# An antibody Fv against a Shewanella META domain-containing protein

The starting design was an antibody Fv that sat across a helix and the neighbouring loops of its target, a META domain-containing protein from Shewanella. All structures and binding outcomes here were computed, not measured.

Target sequence: MIKHFLGAAAVIFSLSACQSHTAIDNSTSLIGSWHIESVLSEPTIDYSPAKLIFSENGQLNGNTSCNPFMGSYTFENNVLTLTPAGTTRKACIEALMTQEQKVMLAMPLVISASIAQGKLRLVDQNKKTIMVLSKLT

Starting design: VH: QVQLVQSGAEVKKPGASVKVSCKASGYDITLSFIHWVRQAPGQGLEWMGRILQANGIIKYAPRLQDRVTMTRDTSTSTVYMELSSLRSEDTAVYYCARGSLSGRKYMDVWGQGTTVTVSS VL: DVVMTQSPLSLPVTLGQPASISCKSSQSLEYSDKATFLNWFQQRPGQSPRRLIYKASKRDSGVPDRFSGSGSGTDFTLKISRVEAEDVGVYYCMQNLQAPLTFGQGTRLEIK

Modelled complex:
């Protein structure tokens, strides 16, 4: 099918699906380091260190805002699952602590991803935006 | 319409406990912090702590952490603040307030307040 | 804890005249020199507090434009350009940079 490669590109878009973002079709486009610009429909604080790093081997790590974290991800049948596992427990300013709690709350809600205009959107089962991220250089 | 509605006034003796409720409506409260702030008669505002509704993660003000307990009931969109070992100086109006996620917009919606009177 | 100090604590004002309230913090309320964690609240007699200003200078929706906030670092000011009868109440600054969140002592604005 896929091959689907291209000529198949048009296949993914019905008129009603135009409201949705273009979903990714494999995990290669996720690989790298991504700054979290918004979480649960609110912008992160200015100069937030929050980020997600997707590695080829299924490792997910980064910083939840105050504390670095380790975890894993899977991408199968167009379903993205994020599984944070361990964090450190240092204390930061209140704004980073509250943002960290919402980043941790948000990761298990993610079901799929789309990329458009250099932004990664992570969405839940209802196509609601859970996080918006930008690629780090 | 975003609203926070609190339980009614209470009169308590020293040494007792009081539990104040704050019921939220008109928004998805699971993703929101609720803060508790009190005000003694004729005095200023004192922050008591915050709770994240979805998972119950809490930060207490250090001055009160030995006596305050915050809980939630997600099925009724309600959070609770309980203050134990009451003293006369705990006489105050107790407010709940909604917090924003970003840290730049705290306490934009407030409950109506609950008067707690501690009298010997 | 971050100490917030307001002055004056009592502010009698003639209707239609300006009012100015100072708030000083014991440490900078800036994060990365771009974000300011200072808020202003109004409490009318018998009512819950209402937020007027966030980020030192941003008015909340529905707040009249006669209210303005300014300042940075440790020194902040709330101004009312023309005091109206409905402005009677107590005004508080609050910092939300560090837990515990802390308020100034309050400034009681009265019509003389």

Residues are numbered sequentially along each chain. On the helix, heavy Phe33, Ala54 and Ile57 covered target Thr98, Gln101 and Leu105. Target Glu94 formed a salt bridge with heavy Arg50, lay against heavy Tyr106 and shared a backbone hydrogen bond with light Leu97. Heavy Leu31 touched target Leu40, CDR-H3 followed the loop around target Glu42, and CDR-L1 met target Tyr47, Ile93, Ala95 and Leu96. Each variant was compared with its parent, the best design up to that point.

1. Following heavy Y106Q, the Fv was predicted to bind far more weakly. The CDR-H3 tyrosine had rested against target Glu94, and with glutamine the Fv could not be placed reliably. A flexible amide probably could not provide the support of the ring.

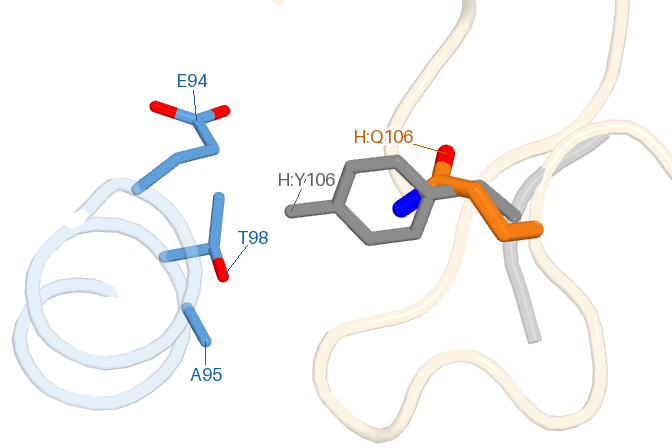
Heavy Y106Q, laid onto the parent's pose, with the old side chain gray, the new one orange and target Glu94, Ala95 and Thr98 blue. The close-ups each come from a single predicted structure, whose polar contacts are dashed; the description keeps to bonds found in a majority of the models.

2. Predicted binding after heavy Y106K was far worse than the parent's. Lysine could in principle have paired with target Glu94, but no dependable complex emerged. A complementary charge was apparently no substitute for the tyrosine.

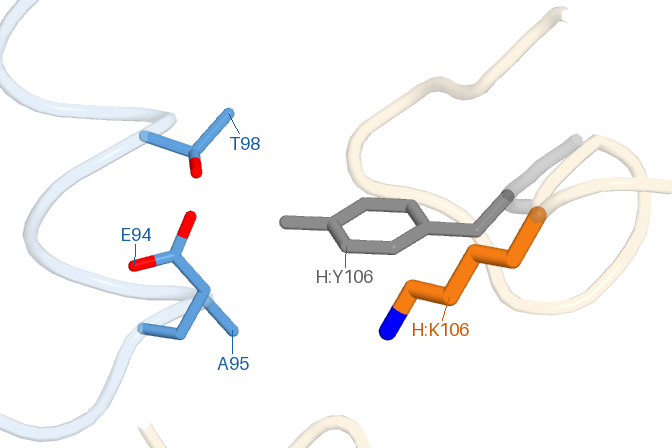
Heavy Y106K beside target Glu94, Ala95 and Thr98.

3. Given heavy Y106F, the Fv was expected to bind far worse. Phenylalanine kept the ring that had met target Glu94, yet the binding mode was again uncertain. This suggested that the hydroxyl mattered, although the parent's contacts did not show why. Heavy Tyr106 stayed.

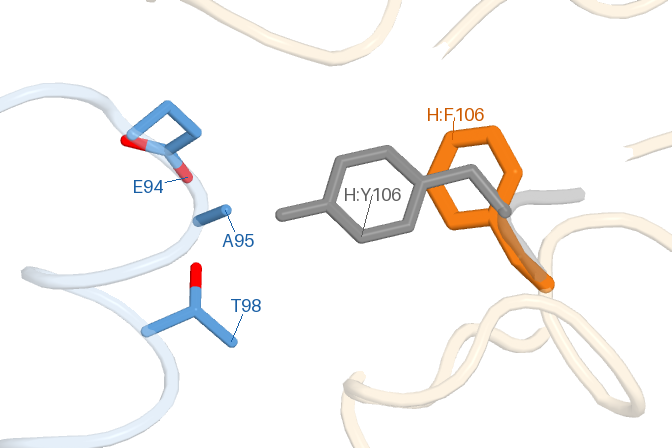
Heavy Y106F near target Glu94, Ala95 and Thr98.

4. With heavy L31Y, modelled binding was far stronger. In CDR-H1, leucine had packed only against target Leu40, whereas tyrosine also reached target Leu105 and Leu109 and kept the backbone hydrogen bond to target Lys102. Fuller coverage of this hydrophobic patch probably outweighed the loss of a backbone hydrogen bond from heavy Ser102 to target Glu42. This variant became the parent.

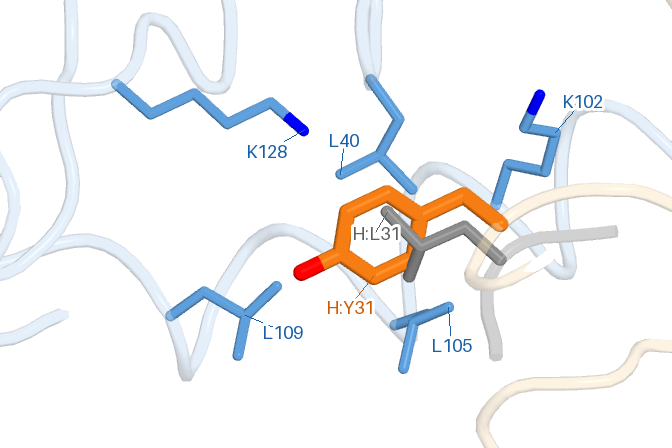
Heavy L31Y with target Leu40, Lys102, Leu105, Leu109 and Lys128.

5. Computed binding after heavy A54V was worse than the parent's. This CDR-H2 position still touched target Leu105, but heavy Tyr31 lost that leucine, and heavy Phe33 and Ile57 came away from target Gln101. The branched side chain may have wedged its neighbours off the helix. A new salt bridge from light Lys55 to target Asp46 did not compensate, and alanine was retained.

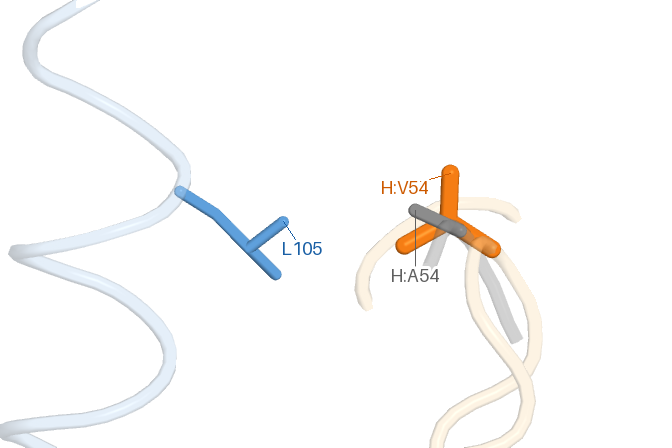
Heavy A54V next to target Leu105.

6. Heavy Y31V was predicted to weaken binding. Valine held on to target Leu40 and Leu105 and kept the backbone bond to target Lys102, but fell short of target Leu109. That shorter reach probably cost more than was gained by heavy Leu52 meeting target Gln101 and heavy Ser100 bonding to target Glu42. The parent kept its tyrosine.

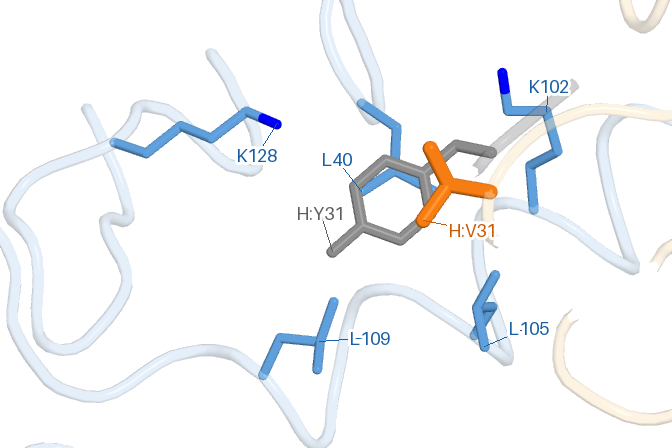
Heavy Y31V among target Leu40, Lys102, Leu105 and Leu109.

7. Following heavy L101I, the Fv bound more strongly in the prediction. This CDR-H3 residue kept its backbone bond to target Glu42 and its packing against target Glu42, Gln99 and Lys102, while exchanging target Thr98 for Ala95. Heavy Ser100 gained a hydrogen bond to target Glu42 and light Lys34 met target Asp46, though heavy Tyr31 lost its backbone bond to target Lys102. Branching nearer the backbone may have fitted the space between loop and helix better. The mutation was carried forward.

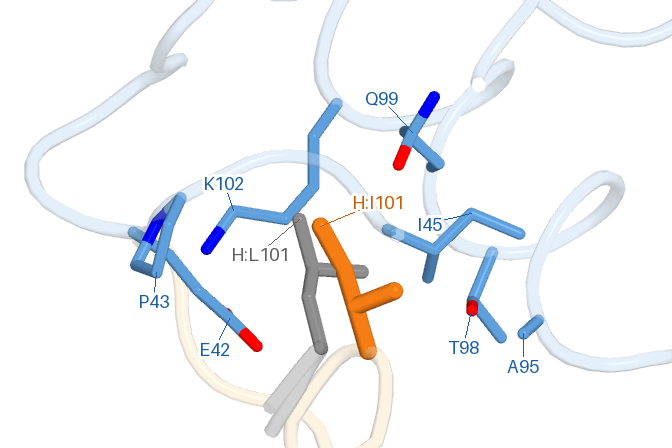
Heavy L101I with target Glu42, Ala95, Thr98, Gln99 and Lys102.

8. Predicted binding after light Y31W was on par with the parent's. Both rings lay against target Ile45, Tyr47, Ile93 and Leu96, while nearby light Lys34 lost touch with target Asp46. Tyrosine seemingly covered this nonpolar surface well enough already, and it remained in CDR-L1.

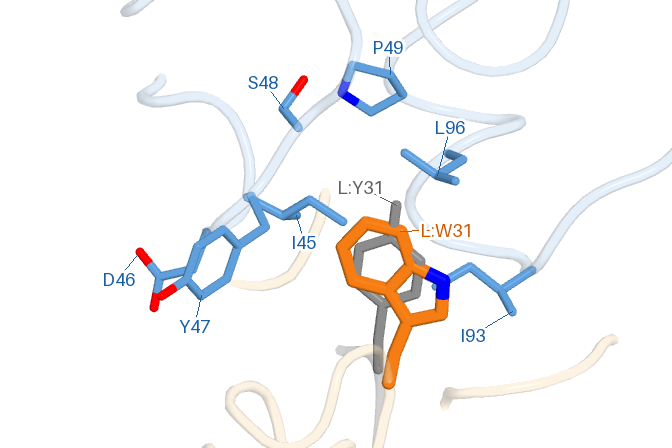
Light Y31W among target Ile45, Tyr47, Ile93 and Leu96.

9. Given heavy I58T/light L97I, the Fv was expected to bind better. Heavy position 58, in CDR-H2, had no persistent target contact before or after. In CDR-L3, isoleucine preserved leucine's packing against target Ile93 and its backbone bond with target Glu94. Elsewhere, heavy Asp28 gained a salt bridge to target Lys128, while heavy Ile57, light Lys34 and light Gln98 lost contact with target Gln101, Asp46 and Ile93, respectively. These shifts did not clearly explain the gain, and neither mutation could be credited alone. Both entered the parent.

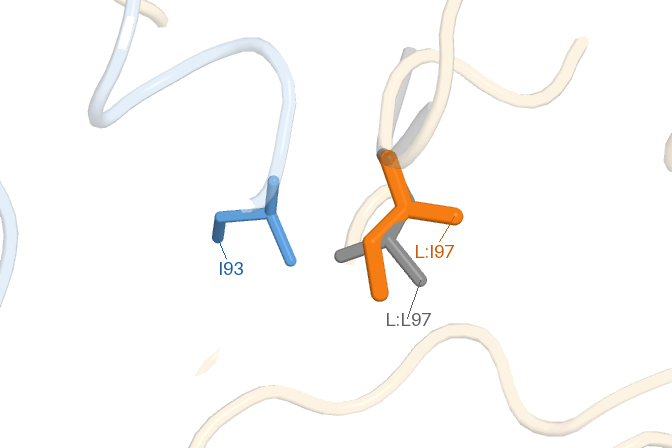
Light L97I beside target Ile93.

10. With light S32G, the modelled Fv bound about as strongly as before. The CDR-L1 serine had leaned on target Tyr47, which glycine only grazed. That small contact appeared dispensable, perhaps because light Tyr31 and Lys34 also covered the ring. Serine was kept.

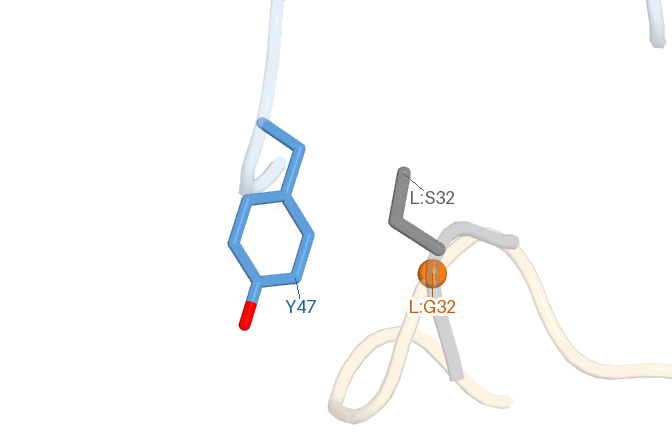
Light S32G next to target Tyr47.

11. Computed binding after heavy Y31L, a return to the starting residue, was worse than the parent's. Leucine kept target Leu40 but gave up target Leu105 and Leu109. A restored backbone bond to target Lys102 and a contact between heavy Leu52 and target Gln101 did not make up the difference. As with valine, reach across the patch seemed decisive, and tyrosine stayed.

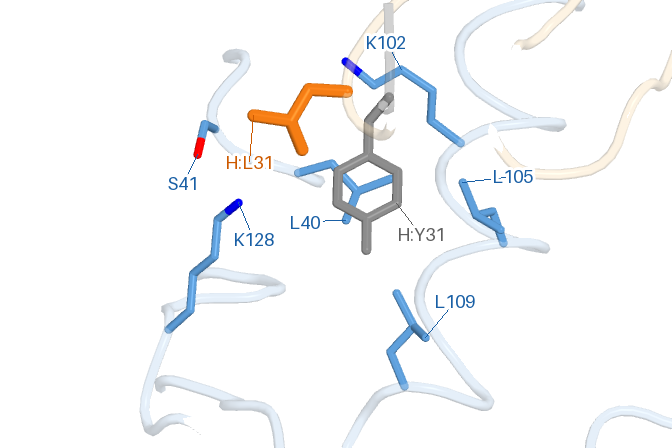
Heavy Y31L with target Leu40, Lys102, Leu105 and Leu109.

12. Heavy I57P/S100G was predicted to make little difference to binding. Proline settled against target Gln101, which isoleucine had been only brushing, while glycine gave up serine's hydrogen bond to target Glu42. Light Phe37 picked up target Ile45, and the salt bridge from heavy Asp28 to target Lys128 disappeared. The mutations may have offset each other or each been neutral, and neither was adopted.

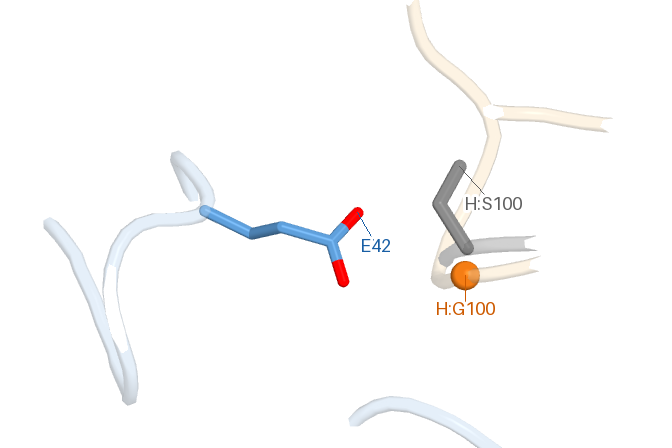
Heavy S100G near target Glu42.

13. Following heavy S100E, predicted binding was weaker. Where serine had hydrogen-bonded to target Glu42, glutamate put one negative charge beside another. Heavy Ile101 also lost its backbone bond to target Glu42 and its contact with target Ala95. Repulsion probably disturbed the loop, despite new salt bridges from heavy Glu100 to target Lys102 and from heavy Lys105 to target Glu42. The parent was unchanged.

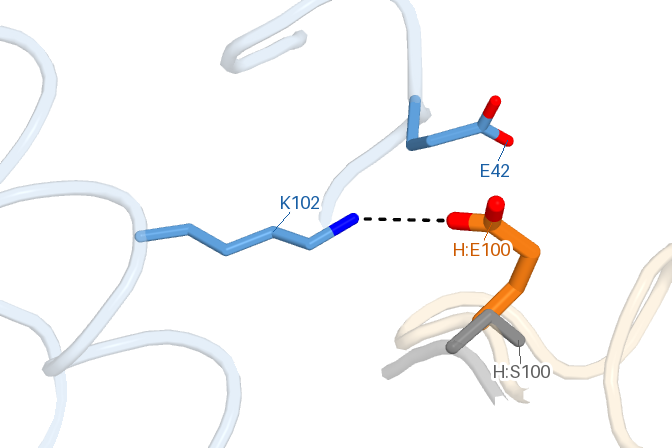
Heavy S100E with target Glu42 and Lys102.

14. Modelled binding after heavy F33Y roughly matched the parent's. The CDR-H1 ring still lay against target Thr98 and Lys102, but traded packing against target Gln101 for a hydrogen bond and also bonded to the backbone of target Thr98. Heavy Ser102 regained its backbone bond to target Glu42. The new bonds may only have repaid the cost of stripping water from polar groups, and phenylalanine was retained.

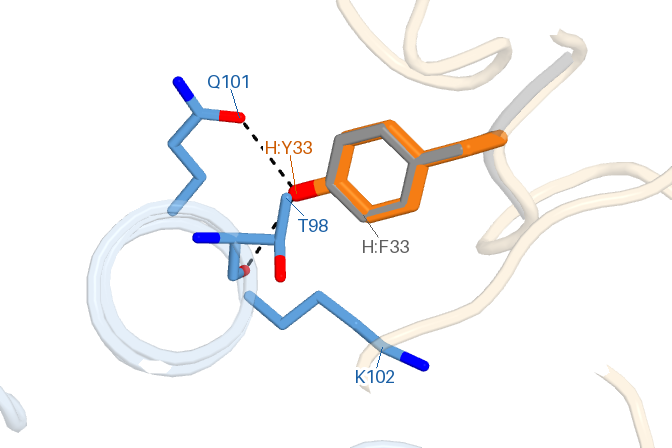
Heavy F33Y beside target Thr98, Gln101 and Lys102.

15. Given heavy I101T, the Fv was expected to bind worse. Threonine kept the backbone bond to target Glu42 and added a side-chain bond to it. It touched target Thr98 and Gln99, but lost isoleucine's packing against target Glu42, Ala95 and Lys102. Since threonine is also branched near the backbone, the site apparently needed nonpolar bulk as well as shape. Isoleucine stayed.

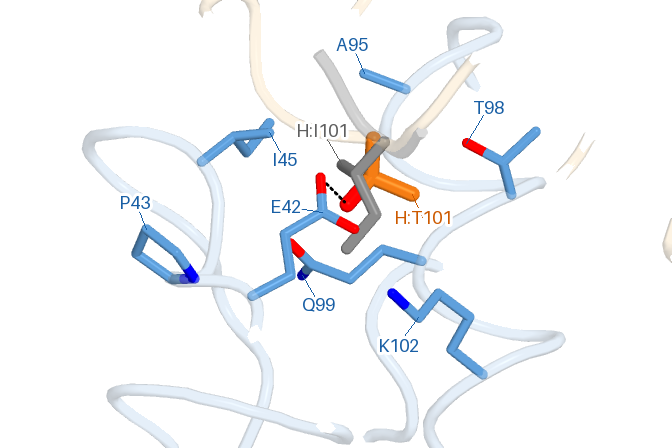
Heavy I101T among target Glu42, Ala95, Thr98, Gln99 and Lys102.

The best design overall was variant 9, carrying heavy L31Y/I58T/L101I and light L97I. It was predicted to bind far better than the starting design, with a confidently modelled interface.

Final design: VH: QVQLVQSGAEVKKPGASVKVSCKASGYDITYSFIHWVRQAPGQGLEWMGRILQANGITKYAPRLQDRVTMTRDTSTSTVYMELSSLRSEDTAVYYCARGSISGRKYMDVWGQGTTVTVSS VL: DVVMTQSPLSLPVTLGQPASISCKSSQSLEYSDKATFLNWFQQRPGQSPRRLIYKASKRDSGVPDRFSGSGSGTDFTLKISRVEAEDVGVYYCMQNIQAPLTFGQGTRLEIK

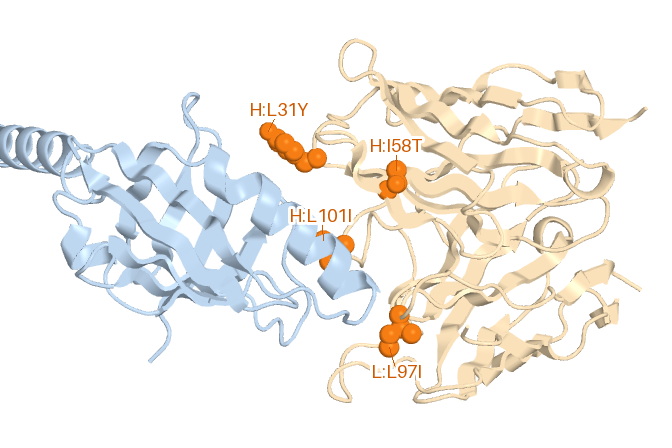
The whole final complex, with the target pale blue, the Fv pale orange and the side chains that differ from the start as orange spheres.

Against this target, the predictions favored broad coverage of the nonpolar patches. That meant tyrosine at heavy 31 across target Leu40, Leu105 and Leu109, isoleucine at heavy 101 between target Glu42 and the helix, and an aromatic ring at light 31 over target Ile45, Tyr47, Ile93 and Leu96. Either phenylalanine or tyrosine served at heavy 33. Around target Glu94, the favored design kept heavy Tyr106, the salt bridge from heavy Arg50 and the backbone bond from light 97, where isoleucine was tested only together with heavy Thr58.

The predictions disfavored valine in place of the small heavy Ala54, a negative charge at heavy 100, shorter aliphatic side chains at heavy 31 and a small polar one at heavy 101. Most strongly, they disfavored replacing heavy Tyr106, even with phenylalanine.